# Side-chain swaps in a minibinder against a bacterial helix-turn-helix protein

A helical tyrosine surrounded by charged side chains marks the binding site on this target, a bacterial helix-turn-helix domain-containing protein. The binder is a 94-residue minibinder. All structures and binding effects described here are inferred by computation, not observed.

Target sequence: MSTEPWVTAEHVAQHLGVAKDTVYRWRERKGLPAHRVGRLWKFQLSEVDDWVRAGGANEDATESGSQHT

Starting binder: DNPYGSVKLKFGKDYYLSIYQNEEYYYDVGEWLLPLDIFVYETKTDKRVLSTDKRLGKDYTDKQIDEVIEKIKTFVKNSKDFNKEEFKKFLEKQ

Backbone model:
């Protein structure tokens, strides 16, 4: 996504439907993809979506023991 | 840079604080600002007990931003306990 805009933690939070501090903590603890731009953390939603689809935000397998990524 | 975020420090006996530097558009003022995003958590549970910010103007220098952060750190380090209303009033003065 070479032309994708850089977005803020607020945009990511709105996109995922989570609180802003969850975005920061997922970056720190679960490897939510982020990049330093000067003093700020910036994000690309395509990278975040790929990370979610790969199971980055999940803790456990689904109901029948199967796992989705 | 901080491996836990921009700032993470103890806030009284049972809490800790995190600060993150951000850039965000605010519709009520019609411009981009440089908020410090501030969260306080209960240490034993990691439950969030405060989510707030301190809006800094887009013309703040790095030195001015760091001075505000240092004032917040000093207040927190000198606090015997976490008191939400005291902390929010302190932030309003900065």
């Amino acid at each position: 996504m070479s032309t994708e805009p850089w977005v803020t933690a607020e945009h990511v939070a709105q996109h995922l439907g989570v609180a802003k501090d969850t975005v920061y903590r997922w970056r720190e603890r679960k490897g939510l993809p982020a990049h330093r731009v000067g003093r700020l953390w910036k994000f690309q939603l395509s990278e975040v979506d790929d990370w979610v689809r790969a199971g980055g935000a999940n803790e456990d397998a689904t109901e029948s023991g199967s796992q989705h990524t | 840079d901080n491996p836990y975020g921009s700032v993470k420090l103890k806030f009284g006996k049972d809490y800790y604080l995190s600060i993150y530097q951000n850039e965000e558009y605010y519709y009520d003022v019609g411009e981009w600002l440089l908020p410090l995003d501030i969260f306080v958590y209960e240490t034993k549970t990691d439950k969030r007990v405060l989510s707030t910010d301190k809006r800094l103007g887009k013309d703040y220098t790095d030195k001015q931003i760091d001075e505000v952060i240092e004032k917040i750190k000093t207040f927190v380090k000198n606090s015997k306990d976490f008191n939400k209303e005291e902390f929010k009033k302190f932030l309003e003065k900065q």

The tyrosine, Tyr24, shares the target's helical surface with Lys20, Asp21, Arg25, Glu28 and Arg29. The site extends to Arg39 in a loop and to Arg36, Leu40, Trp41 and Lys42 in strands. Each design applies swaps to the running best, initially the starting binder.

## 1. E24F/D37E

Binder Glu24 (strand 2) and Asp37 (strand 3) form salt bridges with target Lys20. Glu24 also lies against target Glu10, and Asp37 hydrogen-bonds to target Tyr24. Compared with the running best, E24F/D37E produces looser predicted binding. Glu37 preserves the aspartate's contacts, whereas Phe24 touches only Glu10, so the lost pairing with Lys20 is the likely cost.

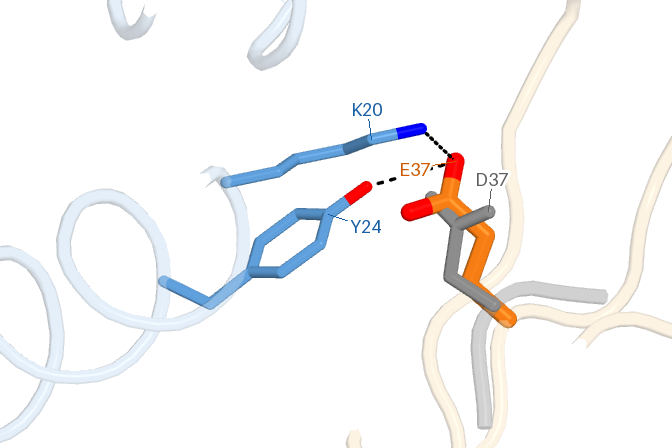
D37E beside target Lys20 and Tyr24, with the old side chain gray, the new one orange and target residues blue. The close-ups each come from a single predicted structure, whose polar contacts are dashed; the description keeps to bonds found in a majority of the models.

## 2. D1S/S6G/F39Y

Binder Asp1 (N-terminus) and Ser6 (strand 1) make no lasting target contact, while Phe39 (strand 3) rests on target Asp21 and Tyr24. In this binder, D1S/S6G/F39Y does not appreciably alter predicted binding. Tyr39 covers the same residues, suggesting that either ring fits, although some packing against target Glu10 and Asp21 is lost elsewhere.

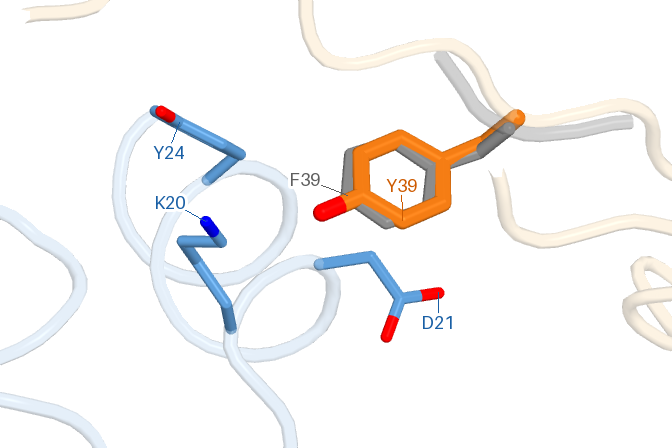
F39Y beside target Lys20, Asp21 and Tyr24.

## 3. E24P/D46Y

Binder Glu24 pairs with target Lys20, and the loop residue Asp46 with target Arg25 and Arg29. The modelled grip of the E24P/D46Y variant loosens sharply. No reliable bound structure emerges. Proline may distort strand 2, and both swaps remove acids that face basic residues.

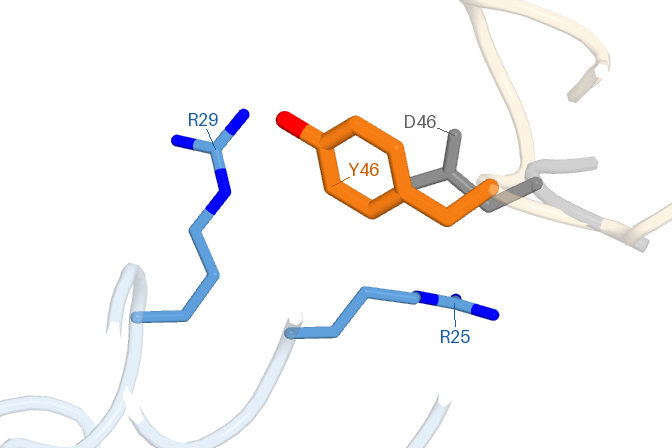
D46Y beside target Arg25 and Arg29.

## 4. E23D/I65M/D66L

Binder Glu23 (strand 2) touches target Leu40 and pairs with Lys42. In binder helix 1, Ile65 grazes target Arg39 and Asp66 forms a salt bridge with it. With E23D/I65M/D66L installed, the binder is predicted to prove far inferior. It shifts on the target, Asp23 touches target Thr8 and Leu40 without bridging to Lys42, and Met65 and Leu66 hold no contact. Lost charge pairs, including binder Glu24 with target Lys20, probably outweigh the contacts gained in the shift.

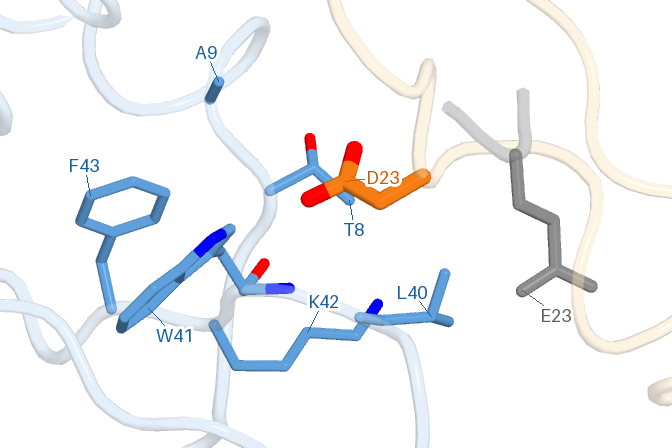
E23D near target Thr8, Leu40 and Lys42, with the old binder superimposed on the new pose.

## 5. D1Y/D62G/I65D

Binder Asp1 is free of the target, Asp62 (helix 1) pairs with target Arg39, and Ile65 brushes the same arginine. Against the running best, D1Y/D62G/I65D gives looser computed binding. Tyr1 stays free, Gly62 and Asp65 scarcely reach Arg39, and binder Gln21 loses its hydrogen bond to it. An acid at position 65 apparently cannot replace the one at 62.

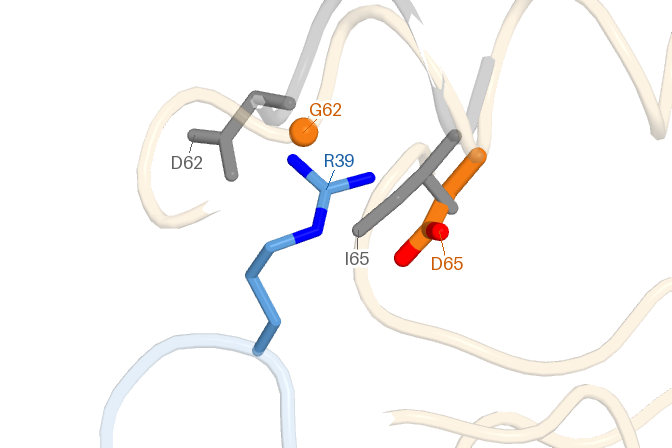
D62G and I65D beside target Arg39.

## 6. D1E/L9E

Neither Asp1 nor Leu9 (strand 1) of the binder steadily touches the target. D1E/L9E greatly reduces predicted binding, and the binder cannot be placed with confidence. Direct contacts do not explain this; a charge in place of the hydrophobic Leu9 may destabilize the fold.

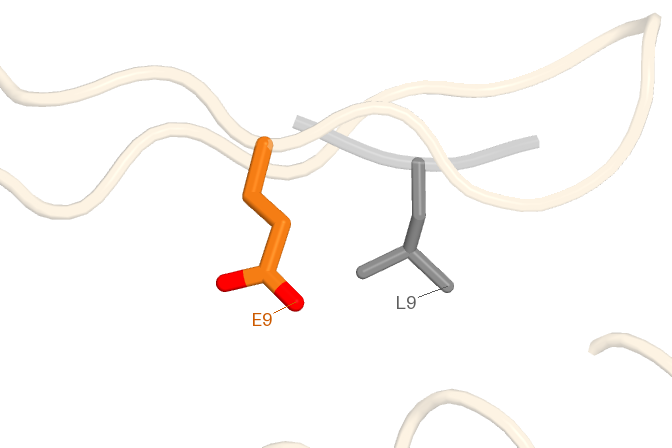
L9E, with the variant superimposed on the earlier pose and no target residue nearby.

## 7. E23D/D37G

Binder Glu23 meets target Leu40 and Lys42, and Asp37 meets target Lys20 and Tyr24. The predicted grip of the E23D/D37G variant loosens greatly, leaving no well-defined complex. Glycine removes the carboxylate that serves Lys20 and Tyr24, and the shorter Asp23 may again miss Lys42, but their effects cannot be separated.

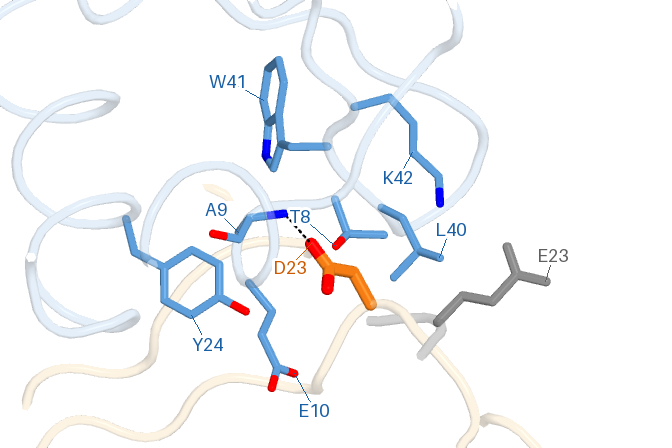
E23D near target Thr8, Leu40, Trp41 and Lys42.

## 8. D37W/D62Q

Binder Asp37 engages target Lys20 and Tyr24, while Asp62 engages target Arg39. With D37W/D62Q installed, the binder is expected to be much poorer. Its placement is uncertain. Both swaps neutralize salt-bridging acids, and tryptophan may also be too bulky for its position.

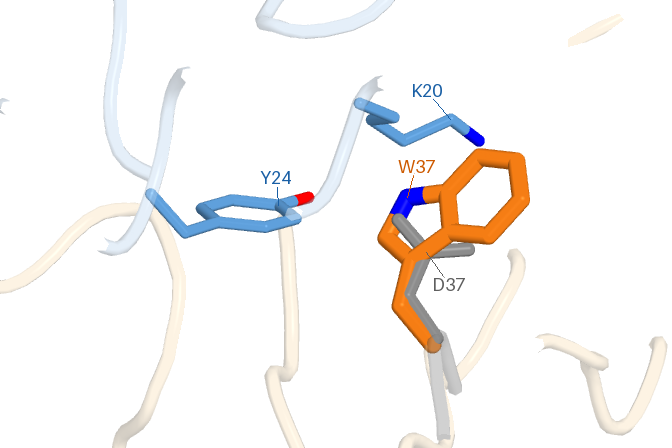
D37W beside target Lys20 and Tyr24, with the variant superimposed on the earlier pose.

## 9. Q21E/F39Y/K71R

Binder Gln21 (strand 2) hydrogen-bonds to target Arg39, Phe39 lies on target Asp21 and Tyr24, and Lys71 (helix 1) has no target partner. Relative to the running best, Q21E/F39Y/K71R produces tighter predicted binding and is carried forward. Glu21 forms a salt bridge with Arg39, Tyr39 keeps the ring's contacts, and Arg71 remains free. The new charge pair is the most plausible cause, although it is not tested alone.

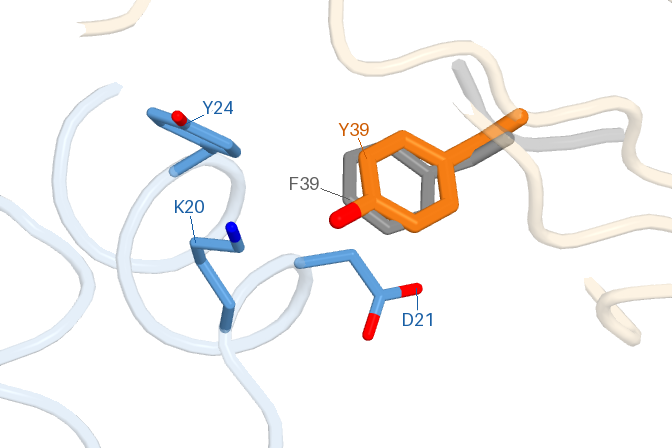
F39Y beside target Lys20, Asp21 and Tyr24.

## 10. D1S/P35N

Binder Asp1 and Pro35 (strand 3) both lack stable target contacts. D1S/P35N boosts computed binding, and this design becomes the running best. Neither new residue steadily touches the target, so their contacts offer no explanation. Replacing proline may regularize the strand, but D1S could also contribute.

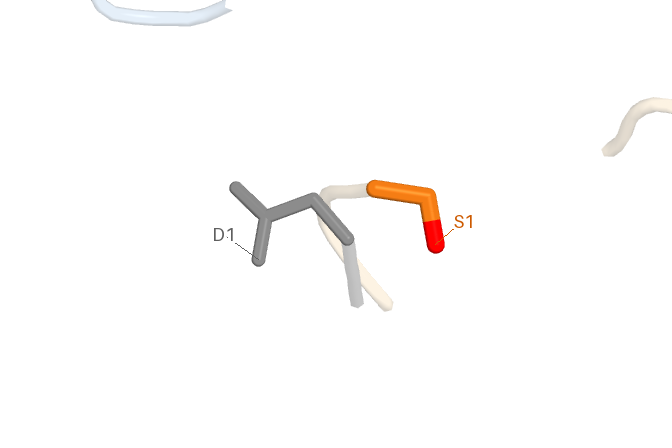
D1S, with no target residue close enough to show.

## 11. S1A/Y20F/R48H

Binder Ser1 is free, Tyr20 (strand 2) lies against target Tyr24 and hydrogen-bonds to Glu28, and the loop residue Arg48 pairs with target Asp21. The modelled grip of the S1A/Y20F/R48H variant loosens severely. Ala1 stays free, Phe20 retains only Tyr24, and His48 offers Asp21 a hydrogen bond instead of a salt bridge. Binder Tyr16 also loses its hydrogen bond to target Arg29. Together, these polar losses probably explain the decline.

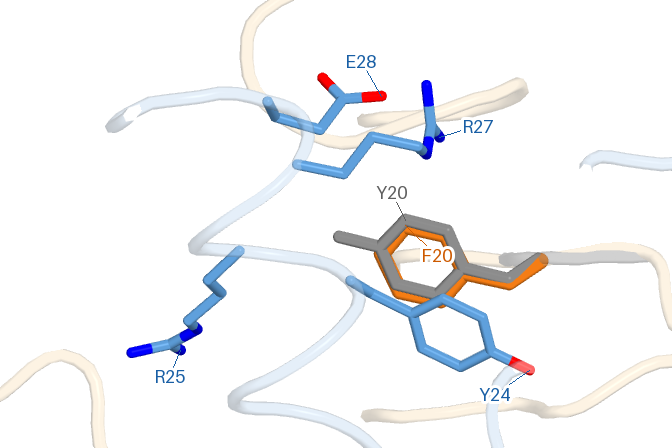
Y20F beside target Tyr24, Arg25, Arg27 and Glu28.

## 12. Y4R/Y41H/R48G

In the running best, the loop residue Tyr4 rests on target Arg36 and makes backbone hydrogen bonds with it and Trp41. Binder Tyr41 (strand 3) contacts target Asp21 and Arg25, and binder Arg48 pairs with Asp21. With Y4R/Y41H/R48G installed, the binder is predicted to be inferior. His41 keeps the tyrosine's contacts, but Arg4 only skims its partners and Gly48 has none. A new salt bridge from binder Lys8 to target Glu28 seems insufficient compensation.

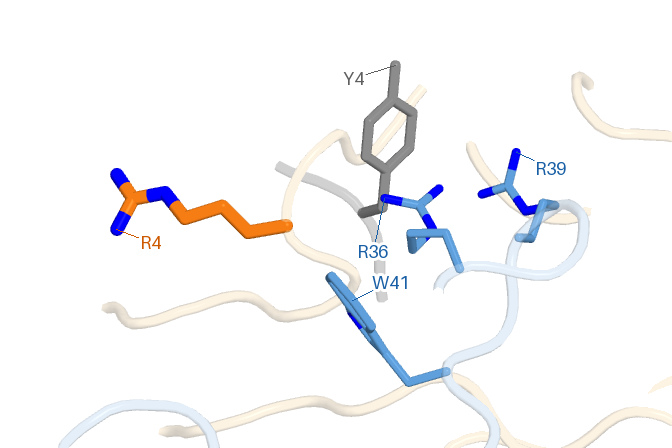
Y4R beside target Arg36, Arg39 and Trp41.

## 13. Y27K/E92A

Binder Tyr27 (loop) and Glu92 (helix 2) have no persistent target partners. Compared with the running best, Y27K/E92A yields roughly equivalent predicted binding and is not retained. The new residues also stay off the target, suggesting tolerant positions.

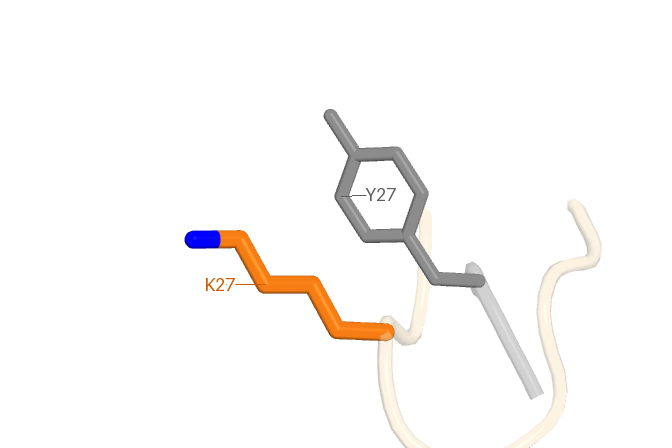
Y27K, with no target residue in range.

## 14. D46G/D66E

Binder Asp46 forms salt bridges with target Arg25 and Arg29, and Asp66 with target Arg39. D46G/D66E reduces modelled binding. Glu66 keeps its bridge, while Gly46 makes no contact. Binder Tyr16, Asn22 and Tyr41 also release target Arg29, Tyr24 and Arg25, respectively, suggesting that Asp46 helps seat the wider interface.

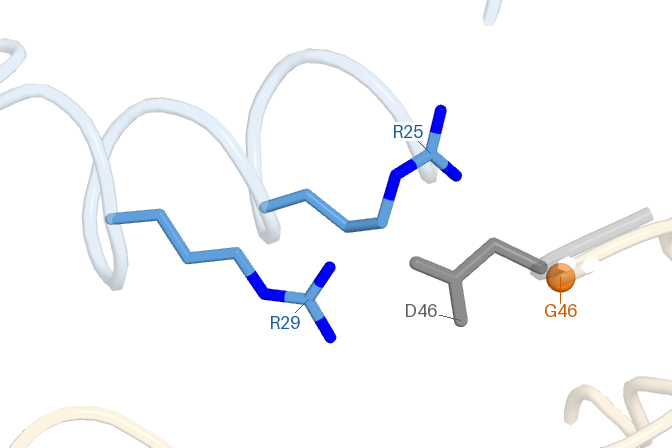
D46G beside target Arg25 and Arg29.

## 15. E21D/L34Y/V49I

Binder Glu21 pairs with target Arg39, Leu34 (strand 3) grazes target Leu40, and Val49 (strand 4) has no target partner. The predicted grip of the E21D/L34Y/V49I variant neither tightens nor loosens appreciably, so the running best stands. Binder Asp21 preserves the salt bridge, suggesting that charge matters more than length here. Tyr34 settles against Leu40 without evident benefit, and Ile49 stays free.

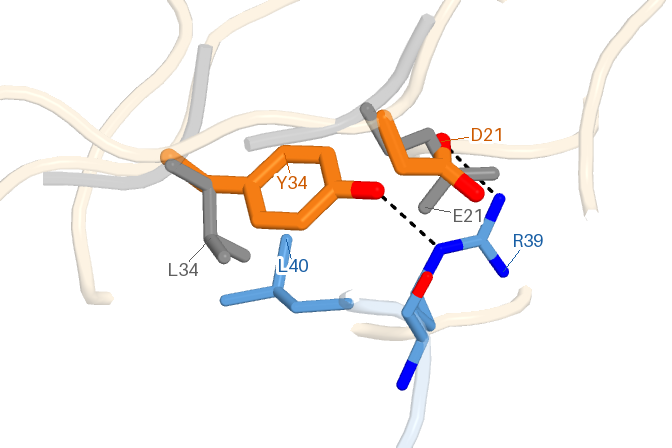
E21D and L34Y beside target Arg39 and Leu40.

## 16. N22D/L33E/Y39F

Binder Asn22 (strand 2) hydrogen-bonds to target Tyr24, Leu33 (strand 3) lacks target contact, and Tyr39 covers target Asp21 and Tyr24. With N22D/L33E/Y39F installed, the binder is expected to be about equivalent, and the swaps are not kept. Asp22 leaves Tyr24 to touch target Thr8 and pair with Lys20, possibly an even trade. Glu33 stays free, and Phe39 packs as the tyrosine does.

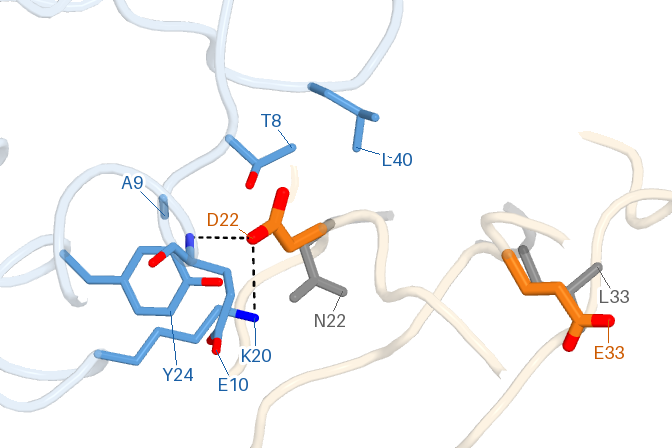
N22D and L33E near target Thr8, Lys20, Tyr24 and Leu40.

## 17. N2L/Y39F/R48G

The binder's loop residue Asn2 touches target Trp41, Tyr39 rests on target Asp21 and Tyr24, and Arg48 pairs with that aspartate. Against the running best, N2L/Y39F/R48G produces looser computed binding. Phe39 keeps its contacts, but Leu2 and Gly48 have none. Every design that replaces Arg48 fares worse, which implicates its salt bridge, though other swaps are always present.

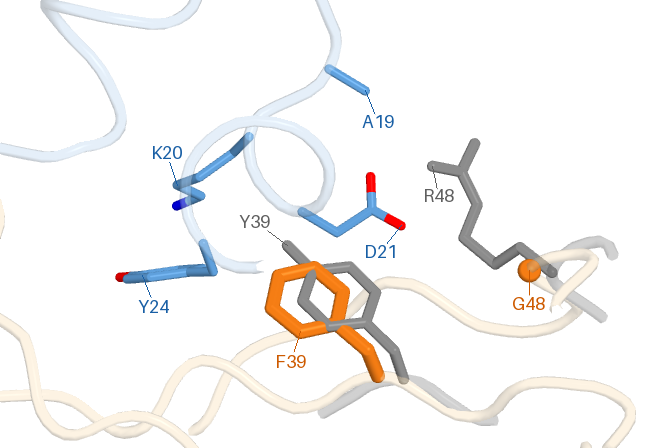
Y39F and R48G near target Ala19, Lys20, Asp21 and Tyr24.

## The best design and the target's preferences

Design 10 is the best overall. It carries D1S/Q21E/P35N/F39Y/K71R, has a confidently modelled interface, and is predicted to bind far better than the starting binder.

Final binder: SNPYGSVKLKFGKDYYLSIYENEEYYYDVGEWLLNLDIYVYETKTDKRVLSTDKRLGKDYTDKQIDEVIERIKTFVKNSKDFNKEEFKKFLEKQ

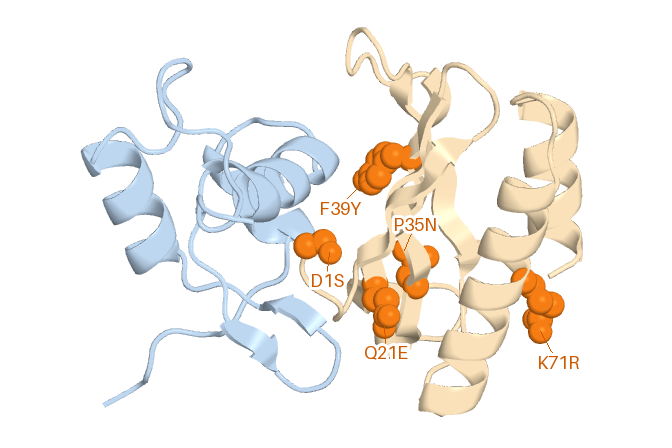
The final complex, with the target pale blue, the binder pale orange and side chains that differ from the start as orange spheres.

The predictions favor a binder that places acids against the target's basic residues: positions 21, 62 and 66 around Arg39, 24 and 37 at Lys20, 23 at Lys42, and 46 at Arg25 and Arg29. Either acid keeps the salt bridge at 21, 37 and 66, whereas 23 appears to need glutamate's reach. Target Asp21 calls for the opposite charge, supplied by binder Arg48.

Aromatic side chains complete the modelled interface. Binder position 39 accepts phenylalanine or tyrosine against target Tyr24, while position 20 seems to prefer tyrosine, whose hydroxyl can reach target Glu28. Binder Tyr41 spans target Asp21 and Arg25, and binder Asn2 and Tyr4 engage the target's Arg36 and Trp41 region.

Because all swaps come in groups, these assignments remain inferences. The predictions argue against removing salt-bridging side chains, putting proline or glycine at contact positions in the strands, and charging a possibly structural residue such as binder Leu9.